# Nanobody substitutions against T6SS protein Cts2N

The target was the T6SS protein Cts2N from Enterobacteriaceae: MIETVPDANDNAPVAVDIVAVSDSALTPTVQALTAAQWFNAKSQLLRDAPDGLRVWSLELVPGSRFVANENPLLGAQAEAILLFARYRSEGEHRLRLDNDNALHLLLMTDEAVLAP

Starting nanobody, numbered sequentially along the chain: QVQLQESGGGLVQPGGSLRLSCTASESFYKIVIMGWYRQISGKERELVARIRIHFGETDYSDSVKGRFTITRDNTKNTVYLQMNSLKRGDTAVYYCNAFVARGNEVEEIWGQGTQVTVSS

Predicted starting complex, target first:
Amino acid sequence: MIETVPDANDNAPVAVDIVAVSDSALTPTVQALTAAQWFNAKSQLLRDAPDGLRVWSLELVPGSRFVANENPLLGAQAEAILLFARYRSEGEHRLRLDNDNALHLLLMTDEAVLAP
Amino acid sequence: QVQLQESGGGLVQPGGSLRLSCTASESFYKIVIMGWYRQISGKERELVARIRIHFGETDYSDSVKGRFTITRDNTKNTVYLQMNSLKRGDTAVYYCNAFVARGNEVEEIWGQGTQVTVSS
Repeated sequence: MIETVPDANDNAPVAVDIVAVSDSALTPTVQALTAAQWFNAKSQLLRDAPDGLRVWSLELVPGSRFVANENPLLGAQAEAILLFARYRSEGEHRLRLDNDNALHLLLMTDEAVLAP
Repeated sequence: QVQLQESGGGLVQPGGSLRLSCTASESFYKIVIMGWYRQISGKERELVARIRIHFGETDYSDSVKGRFTITRDNTKNTVYLQMNSLKRGDTAVYYCNAFVARGNEVEEIWGQGTQVTVSS
């Protein structure tokens, strides 16, 4: 579930990419990226590693609640799962996720956080 | 560092009412959840009521449903606990609690506690 606060991202949609990294050689590179760097490099990284990365892309509207019935990353063998949220504000805007847990994400005004 | 300041505790007769207040030192836009826990003497701390600051959803323990109401005033960075039909079993220290976003992490913080005593 993804909940987006009404004033998120200066009242603009938030692009969210959830990235399953299955090639351990890529993990240090991907987990060092900020969200801005990820979104800028995304096309190149996917071309260079077509079997090493899987991406689930979402766009979340301020004030929305999104509940997915399917997880397209389900069953992926992943060394790491990373989330990148494209905020206008300064920051890394990156989260490391657990492979097996249900995702409860809160898109705050200028940061993405895992809901408690 | 976010701080929570509680007020409104005291002594009240059974059947009476009290209103607790908890003010956060920062604007609510970083606060995810605020609420109240209580510790009855000799027992573990238990949830009383909580509210999701941005969405207004509330949650109550069964022991207080219908008697207690949590509300928020985002312009004052304050939550209120209206306690009606108080019973001797409601005697406890009431603690304000909040989950605050700090960067991409969420931190749990607590107030100092306020005593509520229900006695004739």

Every structure and outcome here was predicted by computer, and none was measured in an assay.

Round 1. With N104G, interaction with the target was predicted to be favoured over the starting design. In the binder's CDR3, Asn104 had rested against target Leu95 and hydrogen-bonded to the backbone of Arg94. Gly104 instead used its own backbone to bond to target Glu111 and the backbone of Leu114, and neighbouring Gly103 also gained a bond to Glu111. Glycine is small and flexible, which probably let the loop's main chain settle closer to the target. This became the working design.

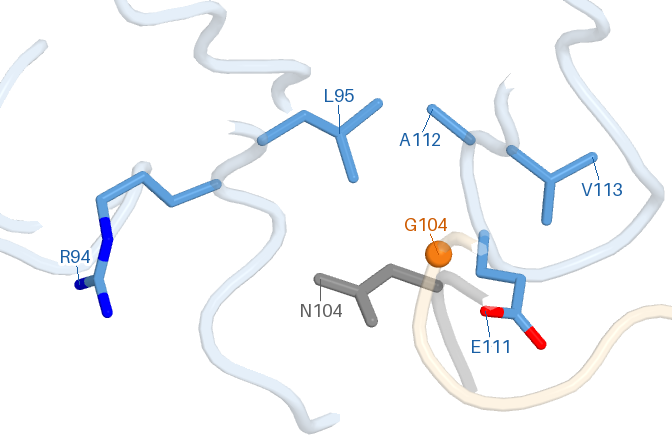
N104G beside target Arg94, Leu95, Glu111 and Val113, with the old side chain in gray, the new residue in orange and the target's residues in blue. Only one of the repeated predictions is pictured each time, with dashes for its possible hydrogen bonds; a bond that most other predictions lack is treated as absent in the text.

Round 2. K30Y likely bound less well than the working design, according to the prediction. Lys30 in CDR1 had only grazed target Met108 and Glu111, whereas Tyr30 lay against Glu111 and hydrogen-bonded to it. A few contacts formed elsewhere, but binder Val32 and Ala101 came off Met108, and Gly103 traded its Glu111 bond for one with target Leu114. The rearrangement seemed to cost more than the tyrosine added, and Lys30 stayed.

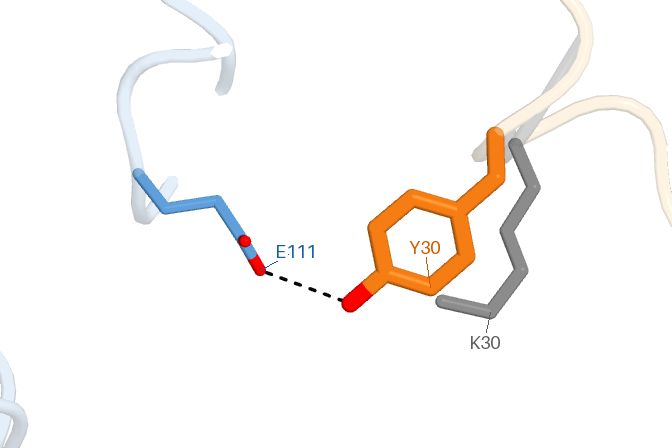
K30Y beside target Glu111, with the old binder laid onto the new pose.

Round 3. R52S/E57M/G104A on the binder sent predicted binding far below that of the working design. In CDR2, Arg52 and Glu57 had formed salt bridges with target Glu3 and Arg65 respectively, though each also sat near the other, like-charged partner. The variant removed both charges and put a methyl group on Gly104. It could not be placed reliably on the target, so the contacts could not show which change mattered, and it was dropped.

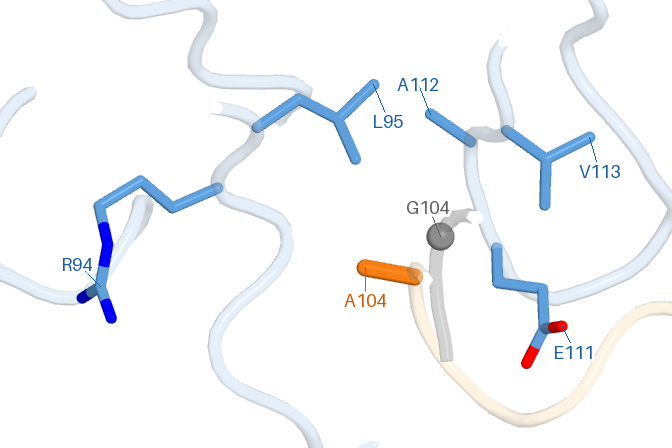
G104A with target Arg94, Leu95, Glu111 and Val113.

Round 4. The V32I/F99V/G104S variant showed greatly reduced binding in the prediction and was discarded. Binder Val32 in CDR1 had touched target Leu106 and Met108, while Phe99 in CDR3 had covered Pro116. No trustworthy complex emerged. Losing the aromatic ring or the glycine were both plausible causes, but the three changes could not be separated.

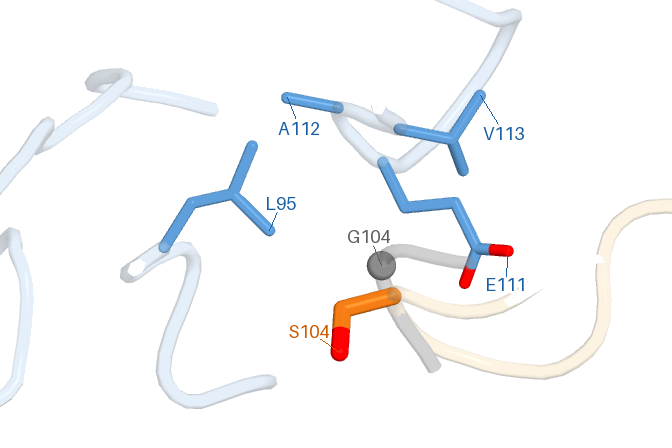
G104S with target Leu95, Glu111, Ala112 and Val113.

Round 5. Checked in silico, Y29M/G104I/E105L looked like a major downgrade. Binder Tyr29 in CDR1 had leaned on target Thr109, and Glu105 in CDR3 had just brushed Val113. Again the binding arrangement was too uncertain to read. A branched isoleucine might have hindered the close backbone approach that Gly104 allowed, although that was only an inference. Nothing was kept.

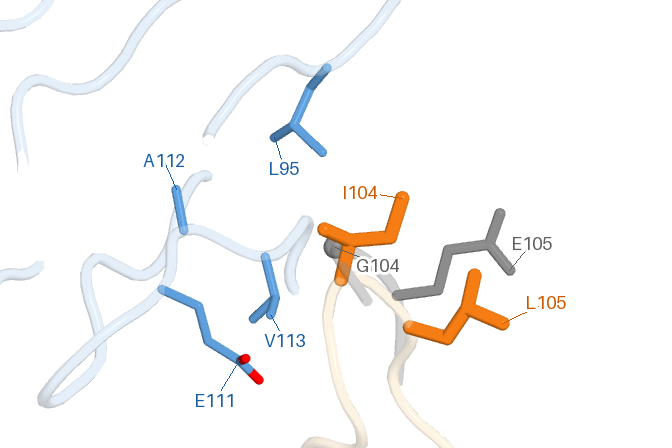
G104I/E105L with target Leu95, Glu111, Ala112 and Val113.

Round 6. With Y29R/R52V/A101T, the modelled interaction was strongly disfavoured. Binder Arg29 still met target Thr109, and Thr101 in CDR3 kept alanine's contact with Met108 while adding Val113 and a hydrogen bond to Glu111. Val52, however, could not replace arginine's salt bridge to Glu3, and nearby binder Phe55 slipped off target Thr4. The losses around CDR2 may have outweighed the gains, and the set was rejected.

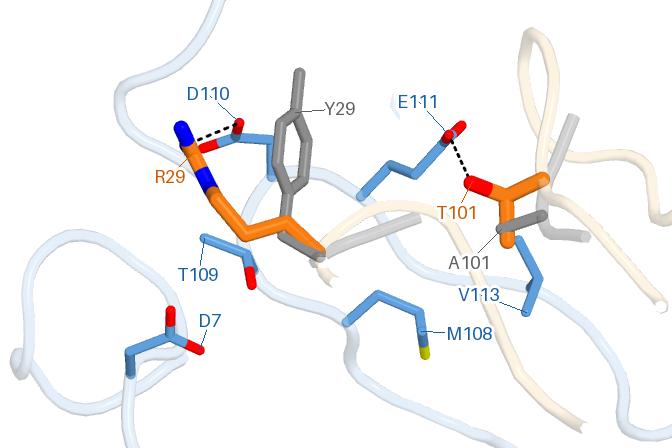
A101T/Y29R with target Asp7, Met108, Thr109, Glu111 and Val113.

Round 7. G104M was predicted to bind less well than the working design. The methionine lay across target His93, Arg94 and Leu95, much where the original asparagine had been, but the backbone bonds from binder positions 103 and 104 disappeared. As a lone substitution, it supported the idea that those bonds were worth more than side-chain packing near Leu95. Gly104 stayed.

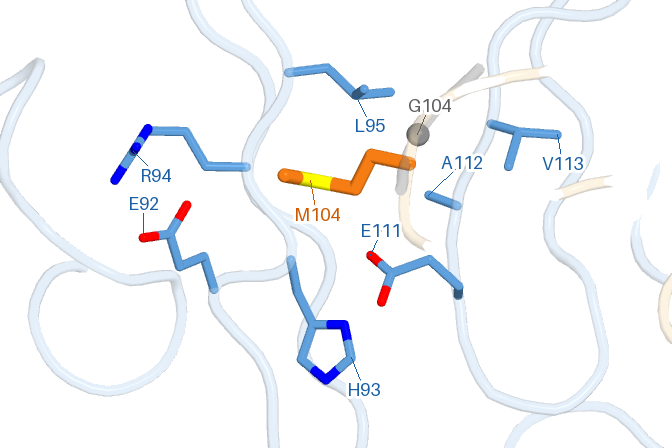
G104M with target His93, Arg94, Leu95 and Glu111.

Round 8. R52Y on the binder brought predicted binding down. Tyr52 found no consistent partner, so the salt bridge to target Glu3 went unreplaced. Binder Ile33 picked up target Pro116, while Ala101 lost Met108. The Glu3 pairing apparently justified keeping a positive charge here, even with target Arg65 close by, and Arg52 was retained.

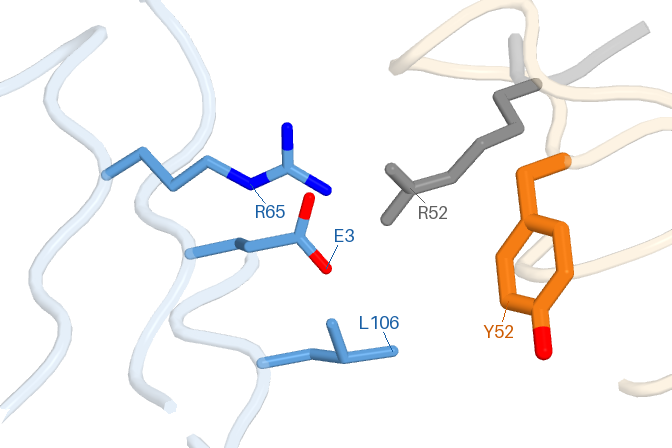
R52Y with target Glu3, Arg65 and Leu106.

Round 9. The K30R/R102Q/G104T variant showed reduced computed binding and was set aside. Binder Arg30 only skimmed target Met108, and Gln102 in CDR3 gave up arginine's faint contact with Glu111. Thr104 sat against target Leu95 and Glu111, but the backbone bonds from positions 103 and 104 were gone, as was Ala101's contact with Met108. This resembled round 7, making position 104 the likeliest cause.

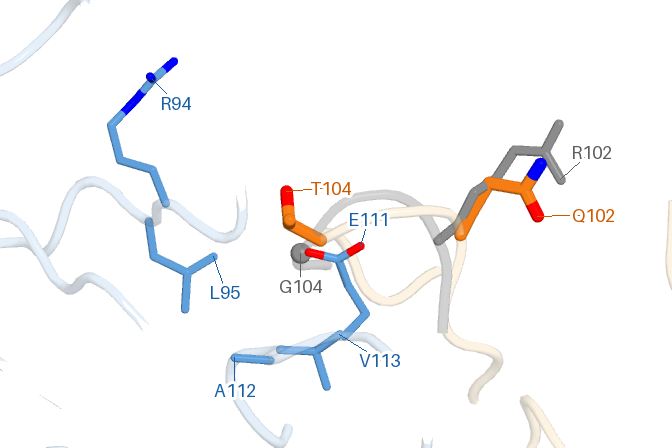
G104T/R102Q with target Arg94, Leu95, Glu111 and Val113.

Round 10. Y29P/R102M/G104A looked like a downgrade in silico. Binder Pro29 left target Thr109 and scarcely reached Met108, Met102 had no stable contact, and Ala104 touched Glu111 without glycine's hydrogen bonds. Binder Val32 lost Met108, while Arg52 moved from Glu3 to target His104 and the backbone of Pro116. With so much shifting, no single substitution could be blamed, and none was kept.

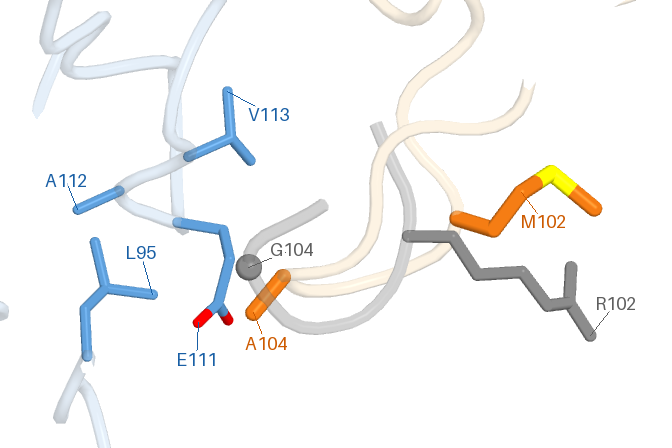
G104A/R102M with target Leu95, Glu111, Ala112 and Val113.

Round 11. With K30R/V32I/F99W, the predicted interaction was favoured, and all three entered the working design. Binder Ile32 kept valine's contacts with target Leu106 and Met108 and also reached Pro116. Trp99 covered Pro116 as phenylalanine had, while Arg30 remained peripheral. Slightly larger hydrophobic side chains plausibly filled this nonpolar patch better, although their contributions were not isolated.

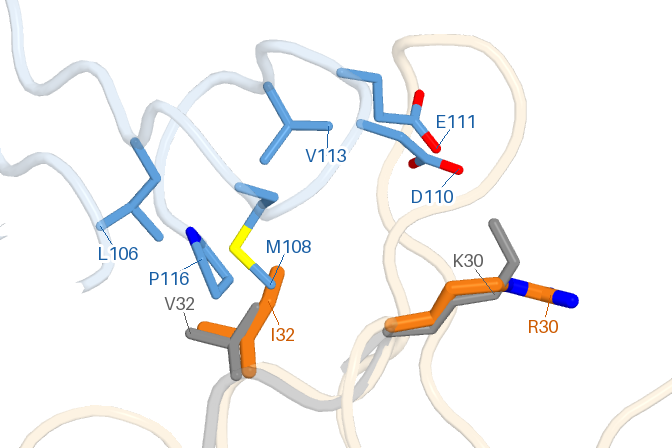
V32I/K30R with target Leu106, Met108, Glu111, Val113 and Pro116.

Round 12. V106M was predicted to fall far short of the working design. In CDR3, Met106 kept valine's contacts with target Val113 and Pro116 and added Ala115, and binder Gly104 picked up a backbone bond to Leu114. However, binder Ile32 and Trp99 both lost Pro116, and Ala101 lost the contact it had by then with Val113. The longer side chain seemed to displace its neighbours from a shared patch, so Val106 stayed.

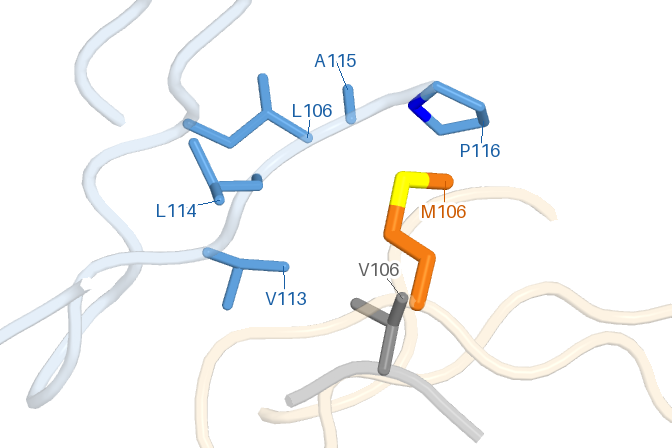
V106M with target Leu106, Val113, Ala115 and Pro116.

Round 13. Y29S/E57D/G103D on the binder raised predicted binding, and the set joined the working design. Ser29 still touched target Thr109, and Asp103 preserved the backbone bond to Glu111. The shorter Asp57 lost the salt bridge to target Arg65 and made no lasting contact. These contacts did not explain the gain, but they showed that a design could improve without that bridge or an aromatic ring at position 29.

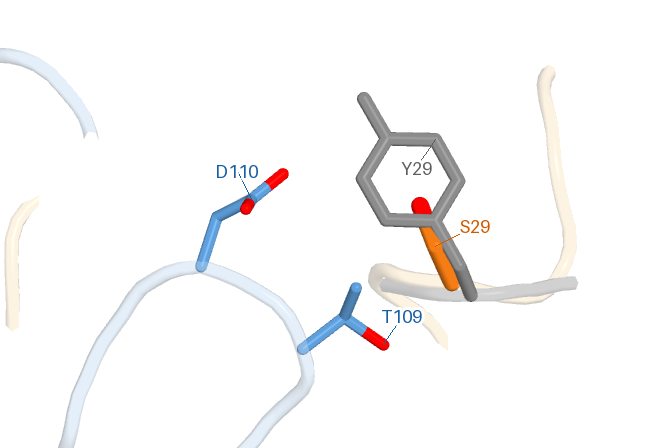
Y29S with target Thr109 and Asp110.

Round 14. The I32A variant showed reduced binding in the model. Binder Ala32 hardly reached target Leu106 and Met108 and lost Pro116 entirely, while Ala101 came off Val113. New contacts from binder Phe55 to Leu106 and Gly104 to Leu114 did not compensate. This single change suggested that the patch needed hydrophobic bulk at position 32, and isoleucine was retained.

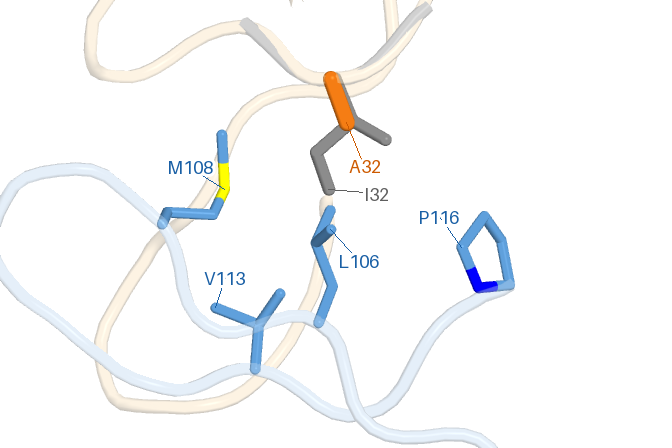
I32A with target Leu106, Met108, Val113 and Pro116.

Round 15. Checked in silico, F55L/R102I/G104N looked like a severe downgrade and was dropped. Binder Phe55 in CDR2 had lain along target Glu3, Thr4 and Val5, and Arg102 had only grazed Glu111. The variant gave no dependable structure of the complex. Restoring Asn104 undid the substitution from round 1, so the result could not be pinned on the loss of the phenylalanine ring.

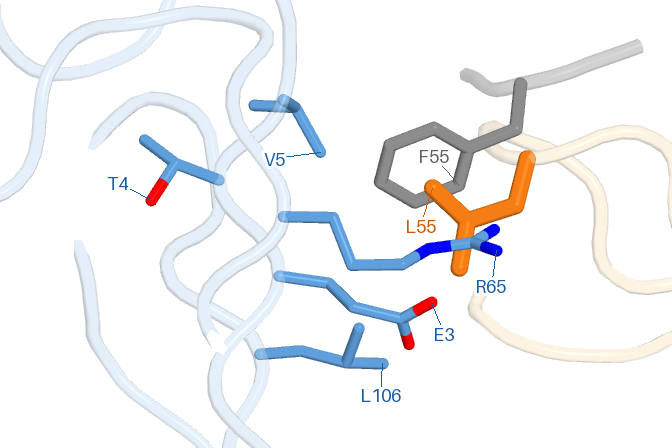
F55L with target Glu3, Thr4, Val5, Arg65 and Leu106.

Round 16. With H54F, the computed interaction was disfavoured. His54 in CDR2 had touched target Val5, and Phe54 extended this to Pro6 and Met108, while binder Ala101 regained Met108. The added contacts did not account for the decline. Histidine's smaller, more polar ring may simply have suited this spot better, and it stayed.

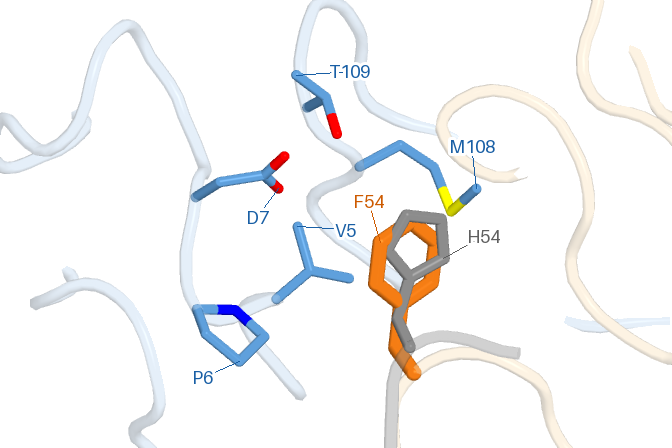
H54F with target Val5, Pro6, Asp7, Met108 and Thr109.

Round 17. S29D/I32V/G104S likely bound far less well than the working design, by the prediction. Binder Asp29 left target Thr109 and sat near Asp7, a presumably repulsive pairing, and Val32 no longer reached Pro116. Ser104 kept its backbone bond to Glu111, but Asp103 lost its own. Binder Phe55 and Asp57 both engaged target Arg65, the latter through a salt bridge, without rescuing the variant. Any of the three substitutions could have contributed, and all were discarded.

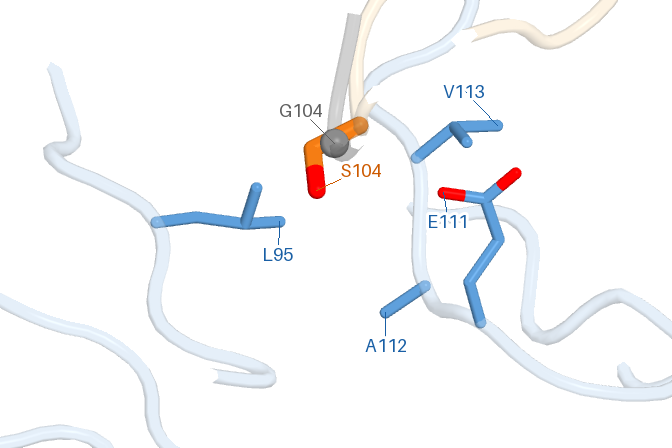
G104S with target Leu95, Glu111, Ala112 and Val113.

Round 18. S29N/H54Y/D103R on the binder sent predicted binding sharply down, leaving the working design unchanged. Asn29 only brushed target Thr109 and Met108. Tyr54 spread over target Val5, Pro6 and Met108 and hydrogen-bonded to Thr109, while binder Phe55 gained Leu106 and Ala101 moved from Val113 to Met108. Arg103 lost the backbone bond to Glu111 and made little contact with it, despite their opposite charges. That loss and the larger ring at position 54 were both plausible causes.

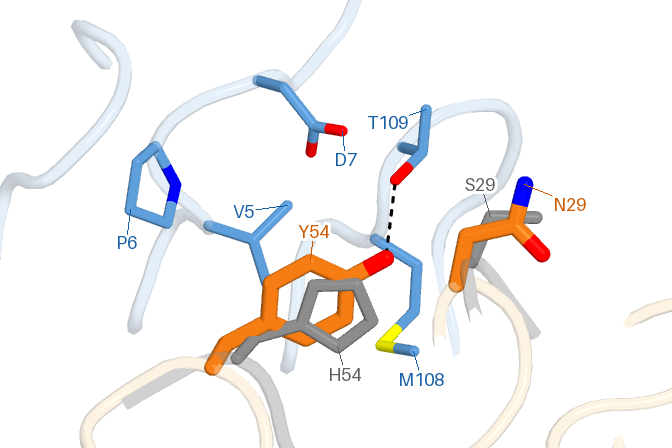
H54Y/S29N with target Val5, Pro6, Asp7, Met108 and Thr109.

The best design overall was the one from round 13, carrying Y29S/K30R/V32I/E57D/F99W/G103D/N104G. It was predicted to bind far better than the starting nanobody, with a confidently modelled interface.

Its sequence was: QVQLQESGGGLVQPGGSLRLSCTASESFSRIIIMGWYRQISGKERELVARIRIHFGDTDYSDSVKGRFTITRDNTKNTVYLQMNSLKRGDTAVYYCNAWVARDGEVEEIWGQGTQVTVSS

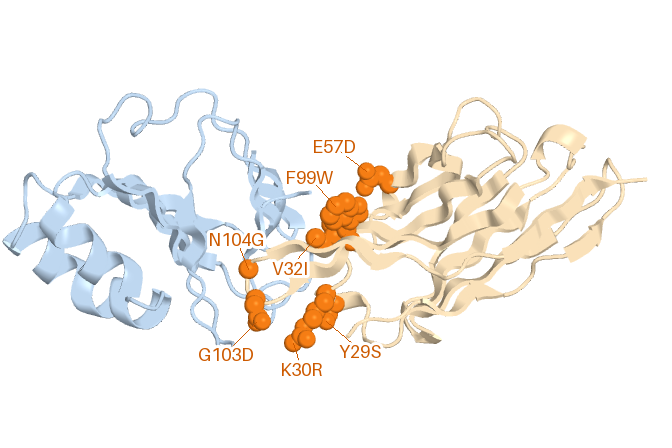
The whole final complex, with the target in pale blue, the binder in pale orange and the side chains that differ from the start as orange spheres.

The predictions favoured a binder that fitted snugly over the hydrophobic patch formed by target Leu106, Met108, Val113 and Pro116. Binder Ile32, Trp99 and Val106 converged on Pro116, with the small Ala101 against Val113. Size mattered in both directions, since alanine at position 32 appeared too small and methionine at 106 too long.

At target Glu111, the predictions favoured backbone hydrogen bonds from binder positions 103 and 104. Position 103 made its bond as either glycine or aspartate. Position 104 did best as glycine: every variant that replaced it fared worse, though most carried other changes too.

Near the target's N-terminus, the preferred arrangement had binder Arg52 paired with Glu3, His54 against Val5, and Phe55 along Glu3, Thr4 and Val5, although the need for Phe55 was never tested alone. A small serine at position 29 sufficed against target Thr109, and the salt bridge from position 57 to Arg65 appeared dispensable.

The things to avoid, on these predictions, were a side chain at binder position 104, loss of the positive charge at 52, larger rings at 30 or 54 and, less certainly, an acid at 29 near target Asp7. Extra contacts from one side chain were a poor guide, particularly when they came at the expense of the shared hydrophobic packing or the CDR3 backbone bonds.